# Antibody Fv designs against cyanophage Pam3 baseplate plug gp18

The target was the cyanophage baseplate Pam3 plug gp18 domain-containing protein.

Target sequence: MQLVQISAVPSQQFSIPLGGNNYDIKLYSIDGAMAYDLDINSQRLDNNGVWLISGFKMFNDVPLLVYRSQEVNGNLLLQISEDEIPDYTRFGLSQFLYYLTASEAEAYRTVTDL

Starting Fv, with VH and VL each numbered sequentially: VH: QVQLTESGPGLVAPSQSLSITCTVSGFSLTSYRVHWVRQPPGKGLEWLVVIYRKGGGVYNSALKSRLSISKDNSKSQVFLKMNSLQTDDTAMYYCARSLTMNYWGQGTTLTVSS VL: DIELTQSPATLSVTPGDSVSLSCRASQSLFYNLHWYQQKSHESPRLLIKYLRARESGIPSRFSGSGSGTDFTLSINSVETEDFGMYFCQQGYSFTSTFGGGTKLEIK

Predicted structure:
């Protein structure tokens, strides 16, 4: 897994190279819940400006690319205890964003999806 | 009130099988992973296995051929089975809850002796 | 598997001393290093999670630090209740590993 540095702030947007691809990531709070937008290699430029993922809620044990067909280049997972819910005030303290390779993402789903 | 309680046979002969039970209360096994950890007398902690909330198991690689984990969500019970017991399997056996193991049972002693 | 090496094996101190316990990993763990205390005849107790975050109810004299492969548990002004065993544990891989432990004992 590769740590993706994130800040303990209500809203952030950044770009990062992960596994040979460029990820554009927005993380933001809505009514105390964390949501995200995600795009890979600026695919939105060929899709009328529409991001690959837009306005999805973060959940425990759910990688950000929610469909297995999206995992060909890996995935992103918020590492979080069952005692917590996604919360920007906990980022970098008890909640950490990780990039998983395609094989790591498959292994994770094998034990969490059953 | 979160509680985990281990129970087992106490004394078992070599080459036999162990079956020990972790009975939980104050939380649902559909929401939390549970670990088994053992400690031989006067020695350190050895992680054995975790069962994920949907029933997938991940095992200590050195012991995987002898270990099996399962659970019954409706009875709030997690079951550990270990085959081909030897005297060096003598230990205190603990169950613990969640990613960071923040709740532990009191342990149950297993002695493997003829 | 990820190996964790704790040192020293035993640390003899007087109450009021400040101490540091070392844990070294065979590969980078990022923040996935946790610390447990175990007193005689008791179950382990989580002290520090994710390198540096104290578990609820843990005194502020306990702190965690480090990076990459080298991790430290610090106890500022050891109290008599602090004597016992200390274990580090990695949560980075799907399998987990404990270090061999450090015994903190009264001098």
């Amino acid at each position: 897994m590769q740590l993706v540095q994130i800040s303990a702030v209500p809203s952030q947007q950044f770009s990062i190279p992960l596994g040979g691809n460029n990820y554009d990531i927005k993380l933001y709070s809505i009514d105390g819940a964390m949501a995200y937008d995600l795009d890979i290699n600026s695919q939105r430029l060929d899709n009328n400006g529409v991001w690959l993922i837009s306005g999805f809620k973060m959940f425990n044990d759910v990688p950000l690319l929610v469909y297995r067909s999206q995992e060909v280049n890996g995935n992103l997972l918020l590492q979080i205890s069952e005692d917590e819910i996604p919360d920007y005030t906990r980022f970098g303290l008890s909640q950490f964003l990780y990039y998983l390779t395609a094989s790591e993402a498959e292994a994770y789903r094998t034990v969490t999806d059953l | 009130q979160v509680q985990l309680t281990e129970s087992g046979p106490g004394l078992v002969a070599p080459s036999q099988s162990l079956s020990i039970t972790c009975t939980v209360s104050g939380f649902s096994l559909t929401s939390y992973r549970v670990h088994w950890v053992r400690q031989p007398p006067g020695k350190g902690l050895e992680w054995l296995v975790v069962i994920y909330r949907k029933g997938g198991g991940v095992y200590n690689s050195a012991l995987k051929s002898r270990l099996s984990i399962s659970k019954d969500n409706s009875k709030s019970q997690v079951f550990l089975k270990m085959n081909s017991l030897q005297t060096d399997d003598t230990a205190m056996y603990y169950c613990a809850r969640s990613l960071t193991m923040n709740y532990w049972g009191q342990g149950t002693t297993l002695t493997v002796s003829s | 598997d990820i190996e964790l090496t704790q040192s020293p094996a035993t640390l003899s101190v007087t109450p009021g001393d400040s101490v540091s316990l070392s844990c070294r990993a065979s590969q980078s763990l990022f923040y996935n290093l946790h610390w447990y205390q175990q007193k005689s005849h008791e179950s382990p107790r989580l002290l520090i999670k994710y390198l540096r975050a104290r578990e609820s109810g843990i005194p502020s004299r306990f702190s965690g630090s480090g990076s990459g492969t080298d991790f430290t548990l610090s106890i500022n002004s050891v109290e008599t209740e602090d004597f016992g065993m200390y274990f580090c544990q990695q949560g980075y891989s799907f399998t987990s590993t404990f270090g061999g432990g450090t015994k903190l004992e009264i001098k």

All structures and binding outcomes here are computational predictions, and none came from an assay.

## Design 1

The mutations were VH Tyr32→Arg + VH Arg53→Tyr + VL Tyr31→Val + VL Tyr92→Arg. VH Tyr32 had touched target Glu82 and Asp83, and VH Arg53 had formed a salt bridge with Asp61. VL Tyr31 had rested on target Leu3 and Phe96, and VL Tyr92 on Met1.

With these in place, predicted binding fell sharply. VH Arg32 gained a salt bridge to Asp83, but VH Tyr53 only hydrogen-bonded and packed where there had been one. Lost VL packing on Leu3 and Met1 may have added to the cost.

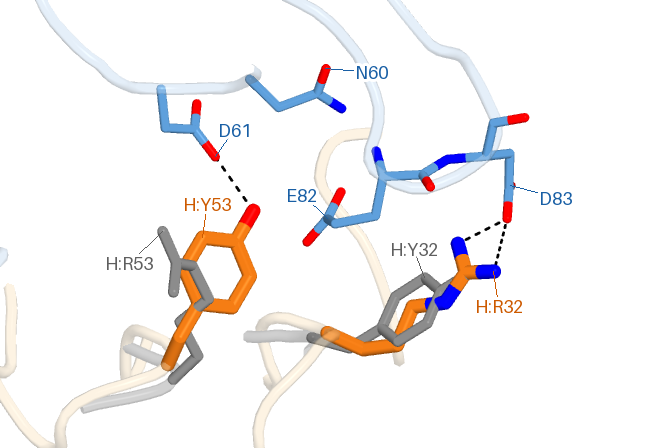
VH Tyr32→Arg + VH Arg53→Tyr near target Asp61, Glu82 and Asp83, with old side chains gray, new ones orange and target residues blue. Dashes in these pictures mark polar contacts in a single prediction; the discussion ignores those that don't recur across predictions.

## Design 2

This design carried VH Gly56→Lys + VH Ser98→Lys + VL Asn32→Asp + VL Gly91→Asp. VL Asn32 had hydrogen-bonded to target Gln79 and Tyr98, while the other three had only grazed the target.

Predicted binding strength was far below that of the starting Fv. No reliable pose emerged, so the cause was unclear, though three small residues had given way to larger, charged ones.

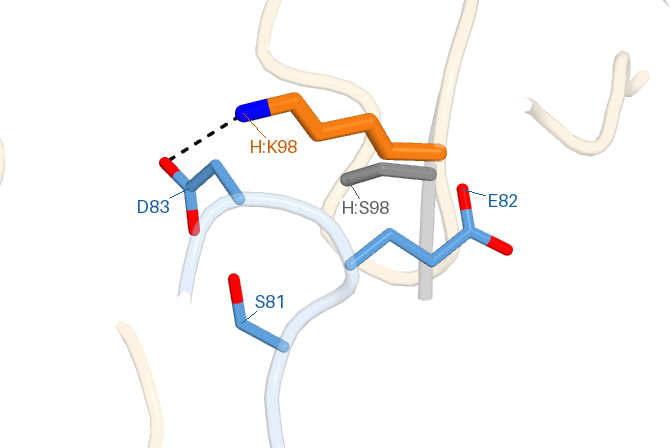
VH Ser98→Lys beside target Ser81, Glu82 and Asp83.

## Design 3

VH Tyr32→Leu + VH Tyr52→Arg + VL Tyr92→Ser replaced tyrosines that had lain against target Glu82 and Asp83, Val111 and Thr112, and Met1, respectively.

Modeling suggested that the binder lost much of its affinity. The complex could not be placed with confidence, perhaps because three separate patches lost their packing at once.

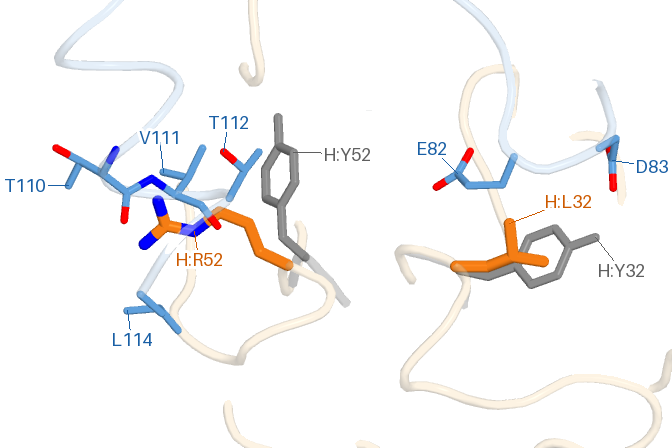
VH Tyr32→Leu + VH Tyr52→Arg, overlaid on the earlier pose, near target Glu82, Asp83, Val111 and Thr112.

## Design 4

Next came VH Leu99→His + VL Tyr50→Leu + VL Tyr92→Phe. VH Leu99, in CDR-H3, had contacted target Ser81 and Glu82. VL Tyr50 had covered Ser94 and Phe96, and VL Tyr92 had hydrogen-bonded to the Met1 backbone.

Relative to the starting Fv, the predicted interaction was weaker. All three new residues still packed, but the Met1 hydrogen bond disappeared, as did bonds from unmutated residues to target Asp61, Asp83 and Gly92. These polar losses may explain the decline.

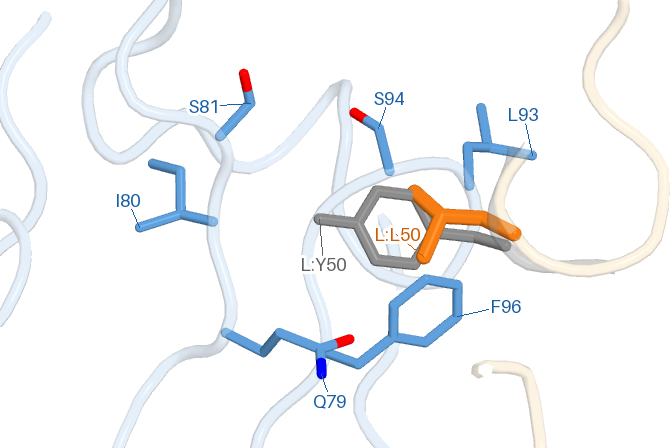
VL Tyr50→Leu beside target Ser94 and Phe96.

## Design 5

VH Lys54→Tyr changed a CDR-H2 residue that had leaned on target Asp113.

With the tyrosine in place, computed binding fell. The ring packed on target Leu114 instead, suggesting that a positive charge better suited this acidic end of the target chain.

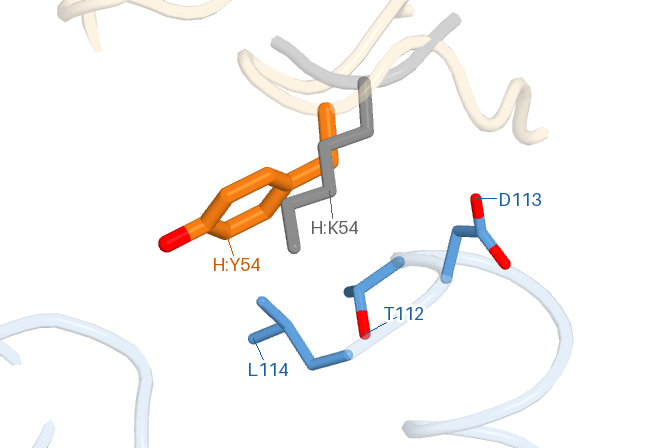
VH Lys54→Tyr near target Asp113 and Leu114.

## Design 6

VL Asn32→Glu lengthened the CDR-L1 side chain that had hydrogen-bonded to target Gln79 and Tyr98.

Predicted binding strength was higher than for the starting Fv, making this the best design so far. VL Glu32 gave up Gln79 but both bonded to and packed on Tyr98. Its extra reach probably improved the fit against that strand.

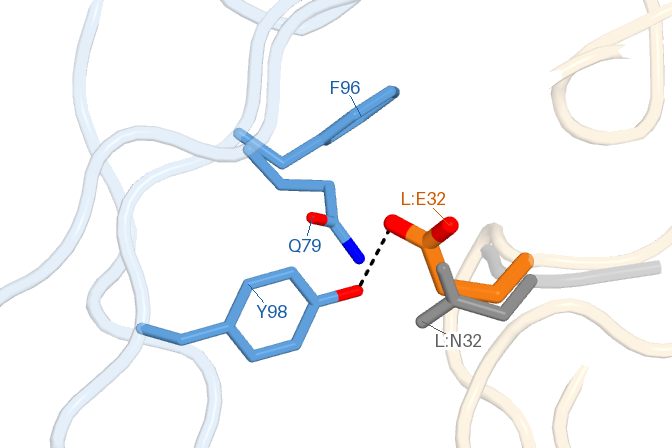
VL Asn32→Glu facing target Gln79 and Tyr98.

## Design 7

The mutations were VH Gly57→Ala + VH Leu99→Arg + VL Phe30→His. VH Gly57 had skimmed target Val111, VH Leu99 had contacted Gln79 and Glu82, and VL Phe30 had lain on Leu3 and Tyr98.

Modeling suggested that the binder gained affinity, and all three were carried forward. VH Arg99 added packing on Ser81, while the other two positions kept their contacts. A long polar side chain plausibly suited this acidic loop, although its contribution was not isolated.

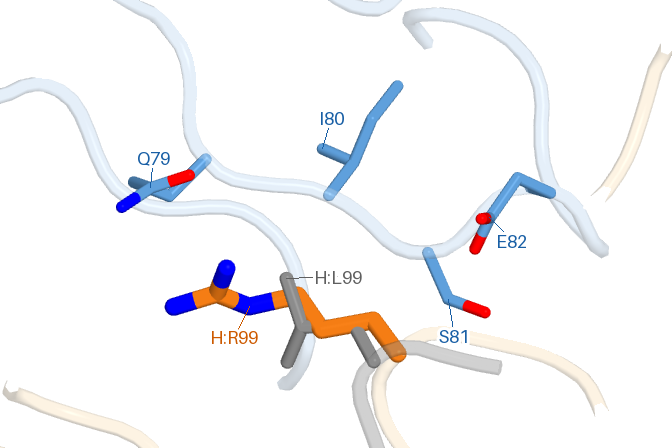
VH Leu99→Arg along target Gln79, Ser81 and Glu82.

## Design 8

This design combined VH Arg53→Tyr + VH Val58→Ile + VL Tyr31→Phe. VH Arg53 had paired with target Asp61 and touched Leu114, VH Val58 had met Val111, and VL Tyr31 had covered Leu3 and Phe96.

Relative to the best design so far, the modeled interaction was weaker. The two conservative replacements kept their partners, while VH Tyr53 hydrogen-bonded to Asp61 and Glu82. As in design 1, removing a positive charge near these acids may have hurt.

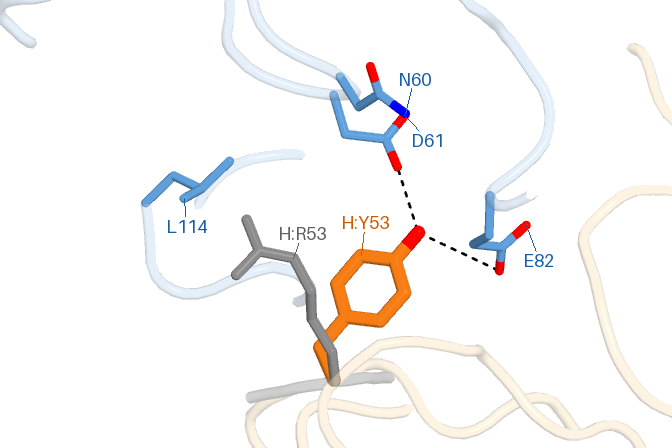
VH Arg53→Tyr among target Asp61, Glu82 and Leu114.

## Design 9

Here the mutations were VH Arg33→Ser + VH Tyr52→Phe + VL Tyr31→Glu + VL Arg52→Pro. In that order, the old residues had formed a salt bridge with target Glu82, packed on Thr112, covered Leu3 and Phe96, and bonded to the Gly92 backbone.

With these in place, predicted binding dropped steeply. The Fv adopted another pose, with VH Phe52 on target Phe59, Val62 and Leu114 and the other three largely disengaged. Losing several anchors together probably destabilized the original arrangement.

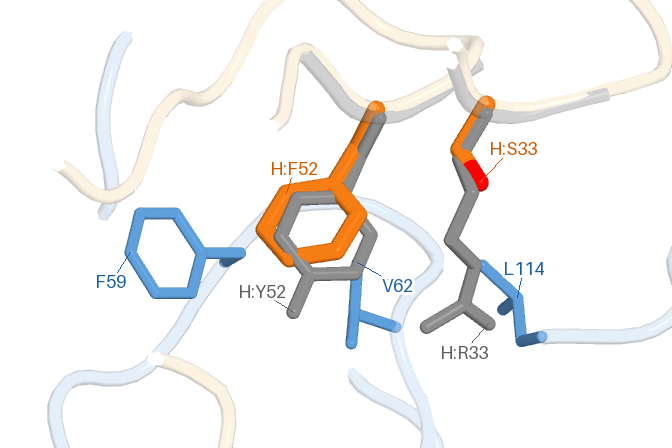
VH Tyr52→Phe + VH Arg33→Ser near target Phe59, Val62 and Leu114, with the earlier binder overlaid on this design's pose.

## Design 10

VL Ala53→Val + VL Tyr92→Leu + VL Ser93→Phe + VL Phe94→Leu altered CDR-L2 and CDR-L3. VL Ala53 had touched target Leu93, VL Tyr92 Met1, and VL Phe94 the helix residues Ala107, Tyr108 and Val111. VL Ser93 had lacked a consistent partner.

Computed binding strength exceeded that of the best design so far, and all four were kept. VL Phe93 packed on target Met1, Leu100, Glu104 and Tyr108. VL Leu92 added Tyr98 packing and a backbone hydrogen bond to Gln79, while VL Val53 and VL Leu94 retained most earlier contacts. Covering more hydrophobic surface was the likely benefit, though the mutations were not tested separately.

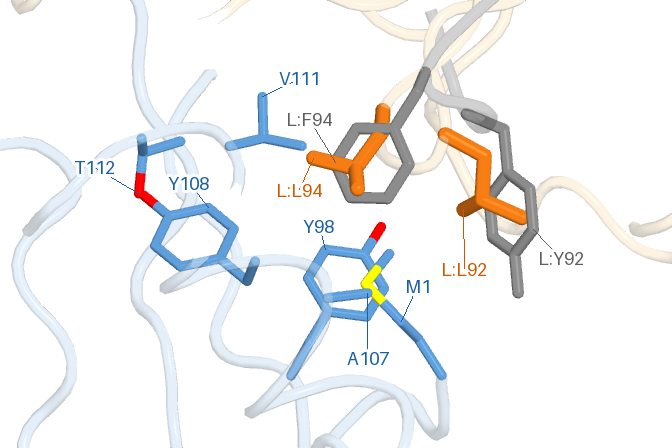
VL Phe94→Leu + VL Tyr92→Leu against target Met1, Tyr98, Ala107 and Tyr108.

## Design 11

The mutations were VH Arg33→Tyr + VH Arg99→Leu + VL Glu32→Asp + VL Phe93→Gly. VH Arg33 had bridged target Asp61 and Glu82, and VH Arg99 had hydrogen-bonded to Gln79. VL Glu32 had engaged Tyr98, and VL Phe93 the patch around Tyr108.

Modeling suggested that the binder lost affinity. Both salt bridges and the Gln79 bond vanished, and the shorter VL residues hardly reached the target. Any of these losses could have contributed.

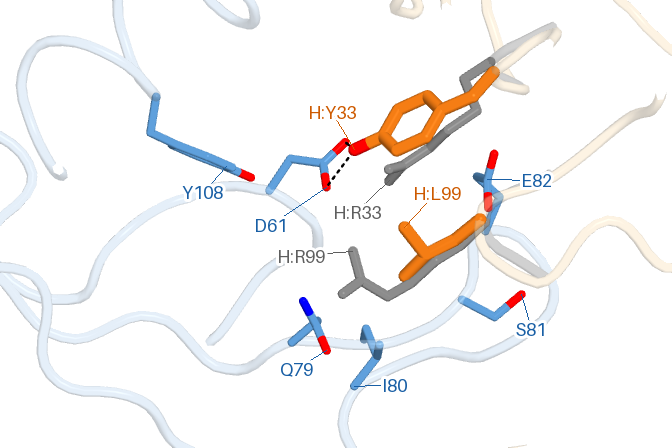
VH Arg99→Leu + VH Arg33→Tyr near target Asp61, Gln79 and Glu82.

## Design 12

This design carried VH Tyr52→Phe + VH Ala57→Arg + VH Arg99→Lys + VH Asn102→Asp. VH Tyr52 had packed on target Val111 and Thr112, with VH Ala57 at the margin. VH Arg99 and VH Asn102 had hydrogen-bonded to Gln79 and Asp83, respectively.

Relative to the best design so far, the predicted interaction was neither clearly stronger nor weaker. VH Phe52 and VH Lys99 preserved the packing, suggesting that the hydroxyl at VH 52 was dispensable. VH Asp102 sat close to the like-charged Asp83 without an evident net penalty.

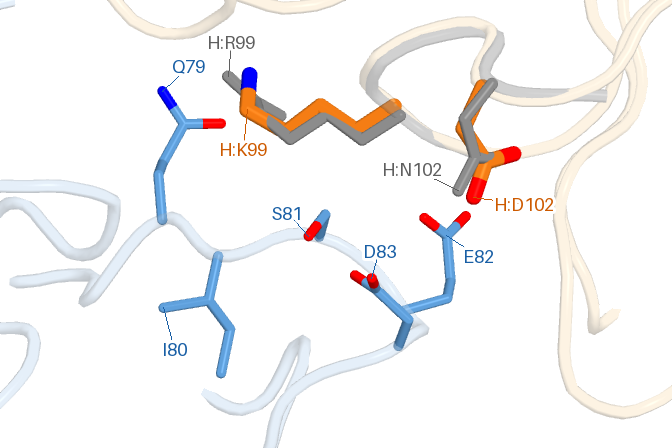
VH Arg99→Lys + VH Asn102→Asp along target Gln79 to Asp83.

## Design 13

VH Tyr32→Phe + VH Arg97→Met + VH Ser98→Phe all lay near target Asp83. VH Tyr32 had hydrogen-bonded to it, VH Arg97 had formed a salt bridge, and VH Ser98 had only brushed it.

With these in place, predicted binding stayed about level. Both bonds were lost, but VH Phe98 packed on Glu82 and Asp83, and VL Lys49 took over the salt bridge, probably compensating.

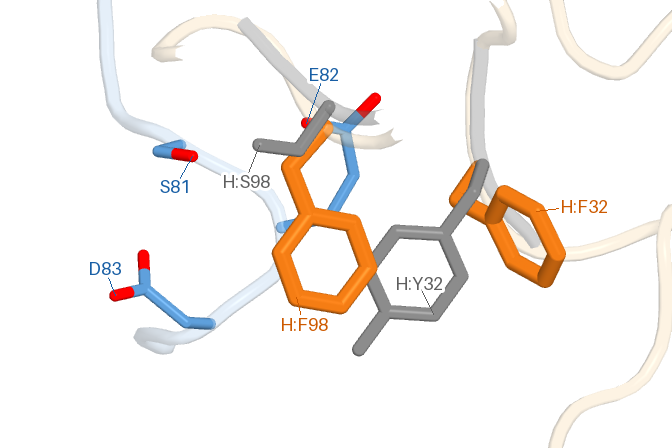
VH Ser98→Phe + VH Tyr32→Phe beside target Glu82 and Asp83.

## Design 14

Next came VH Arg53→Lys + VH Arg99→Ser + VL Glu32→Gln + VL Leu51→Ala. The first three old residues had contacted target Leu114, the Gln79 to Glu82 stretch, and Tyr98, respectively. VL Leu51 had no lasting contact.

Computed binding strength was roughly level with the best design so far. VH Lys53 paired with Asp61, VH Ser99 hydrogen-bonded to Glu82, and VL Gln32 bonded to Gln79 and Tyr98. Reach and hydrogen bonding therefore seemed more important than charge at VL 32.

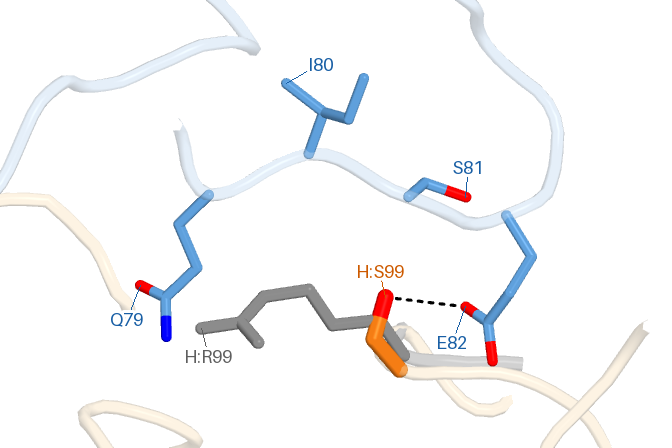
VH Arg99→Ser near target Gln79, Ser81 and Glu82.

## Design 15

VL His30→Leu replaced a CDR-L1 ring that had touched target Leu3 and Tyr98.

Modeling suggested that the binder retained its affinity. The leucine kept only Tyr98, so the Leu3 contact apparently mattered little.

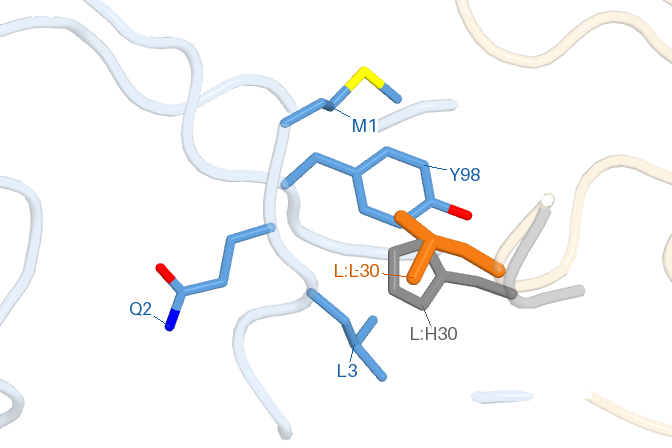
VL His30→Leu near target Leu3 and Tyr98.

## Design 16

The mutations were VH Tyr32→Leu + VH Tyr52→Asn + VL Leu29→Met + VL Leu92→Ala. VH Tyr32 had engaged target Glu82 and Asp83, and VH Tyr52 Val111 and Thr112. VL Leu92 had contacted Met1, Gln79 and Tyr98, while VL Leu29 was peripheral.

Relative to the best design so far, the predicted interaction was much weaker. VH Leu32 lost Asp83, VH Asn52 traded its packing for a hydrogen bond to the Val111 backbone, and VL Ala92 scarcely reached the target. As in design 3, removing bulk at these three sites was the probable cause.

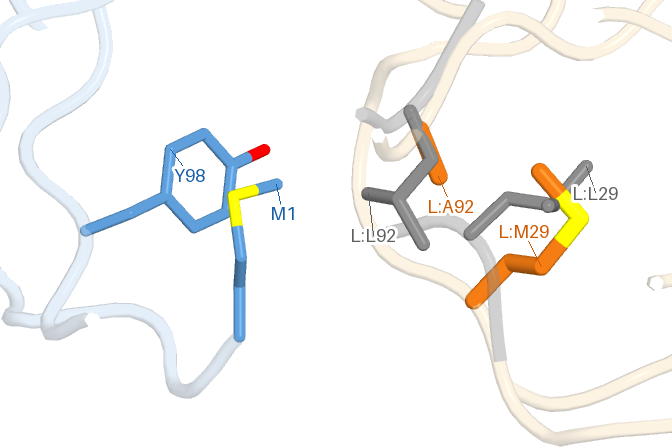
VL Leu92→Ala + VL Leu29→Met near target Met1 and Tyr98.

## Design 17

VL Tyr31→Asn shortened a side chain that had covered target Leu3 and Phe96.

With the asparagine in place, modeled binding stayed about level. It still touched Phe96, suggesting that neither the ring nor its Leu3 contact was essential.

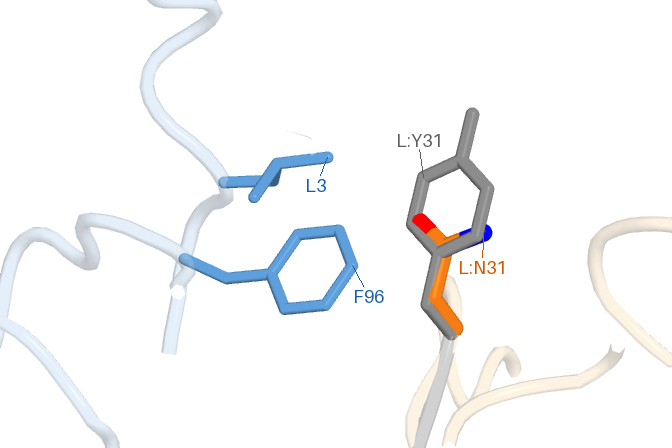
VL Tyr31→Asn beside target Leu3 and Phe96.

## The best design and what the target wants

Design 10 was the best overall, with a confidently modeled interface and predicted binding far stronger than at the start. It accumulated the mutations of designs 6, 7 and 10.

Final sequence: VH: QVQLTESGPGLVAPSQSLSITCTVSGFSLTSYRVHWVRQPPGKGLEWLVVIYRKGGAVYNSALKSRLSISKDNSKSQVFLKMNSLQTDDTAMYYCARSRTMNYWGQGTTLTVSS VL: DIELTQSPATLSVTPGDSVSLSCRASQSLHYELHWYQQKSHESPRLLIKYLRVRESGIPSRFSGSGSGTDFTLSINSVETEDFGMYFCQQGLFLTSTFGGGTKLEIK

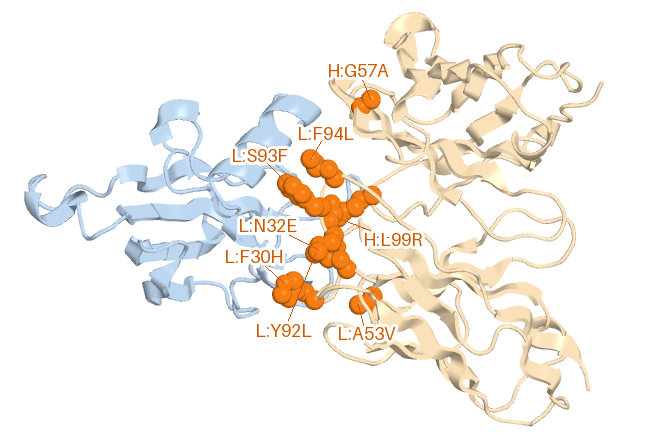
The final complex, with the target pale blue, the binder pale orange and mutated side chains as orange spheres.

The predictions favored positive VH residues facing the target's acids: arginine at VH 33 for Asp61 and Glu82, arginine or lysine at VH 53, and lysine at VH 54 near Asp113. Aromatic rings suited VH 32, against Glu82, and VH 52, against Val111 and Thr112. VH 99 accommodated arginine, lysine or serine.

In VL, they favored glutamate or glutamine at 32 to reach target Tyr98, and a hydrophobic Leu92, Phe93 and Leu94 across target Met1, Tyr98, Leu100 and the Tyr108 helix. VL 30 and VL 31 each tolerated a non-aromatic replacement.

Tyrosine at VH 54 was disfavored on its own. Other choices to avoid were seen only in combinations: non-aromatic residues at VH 32 or VH 52, loss of charge at VH 33 or VH 53, aspartate at VL 32, and small residues at VL 92 or glycine at VL 93.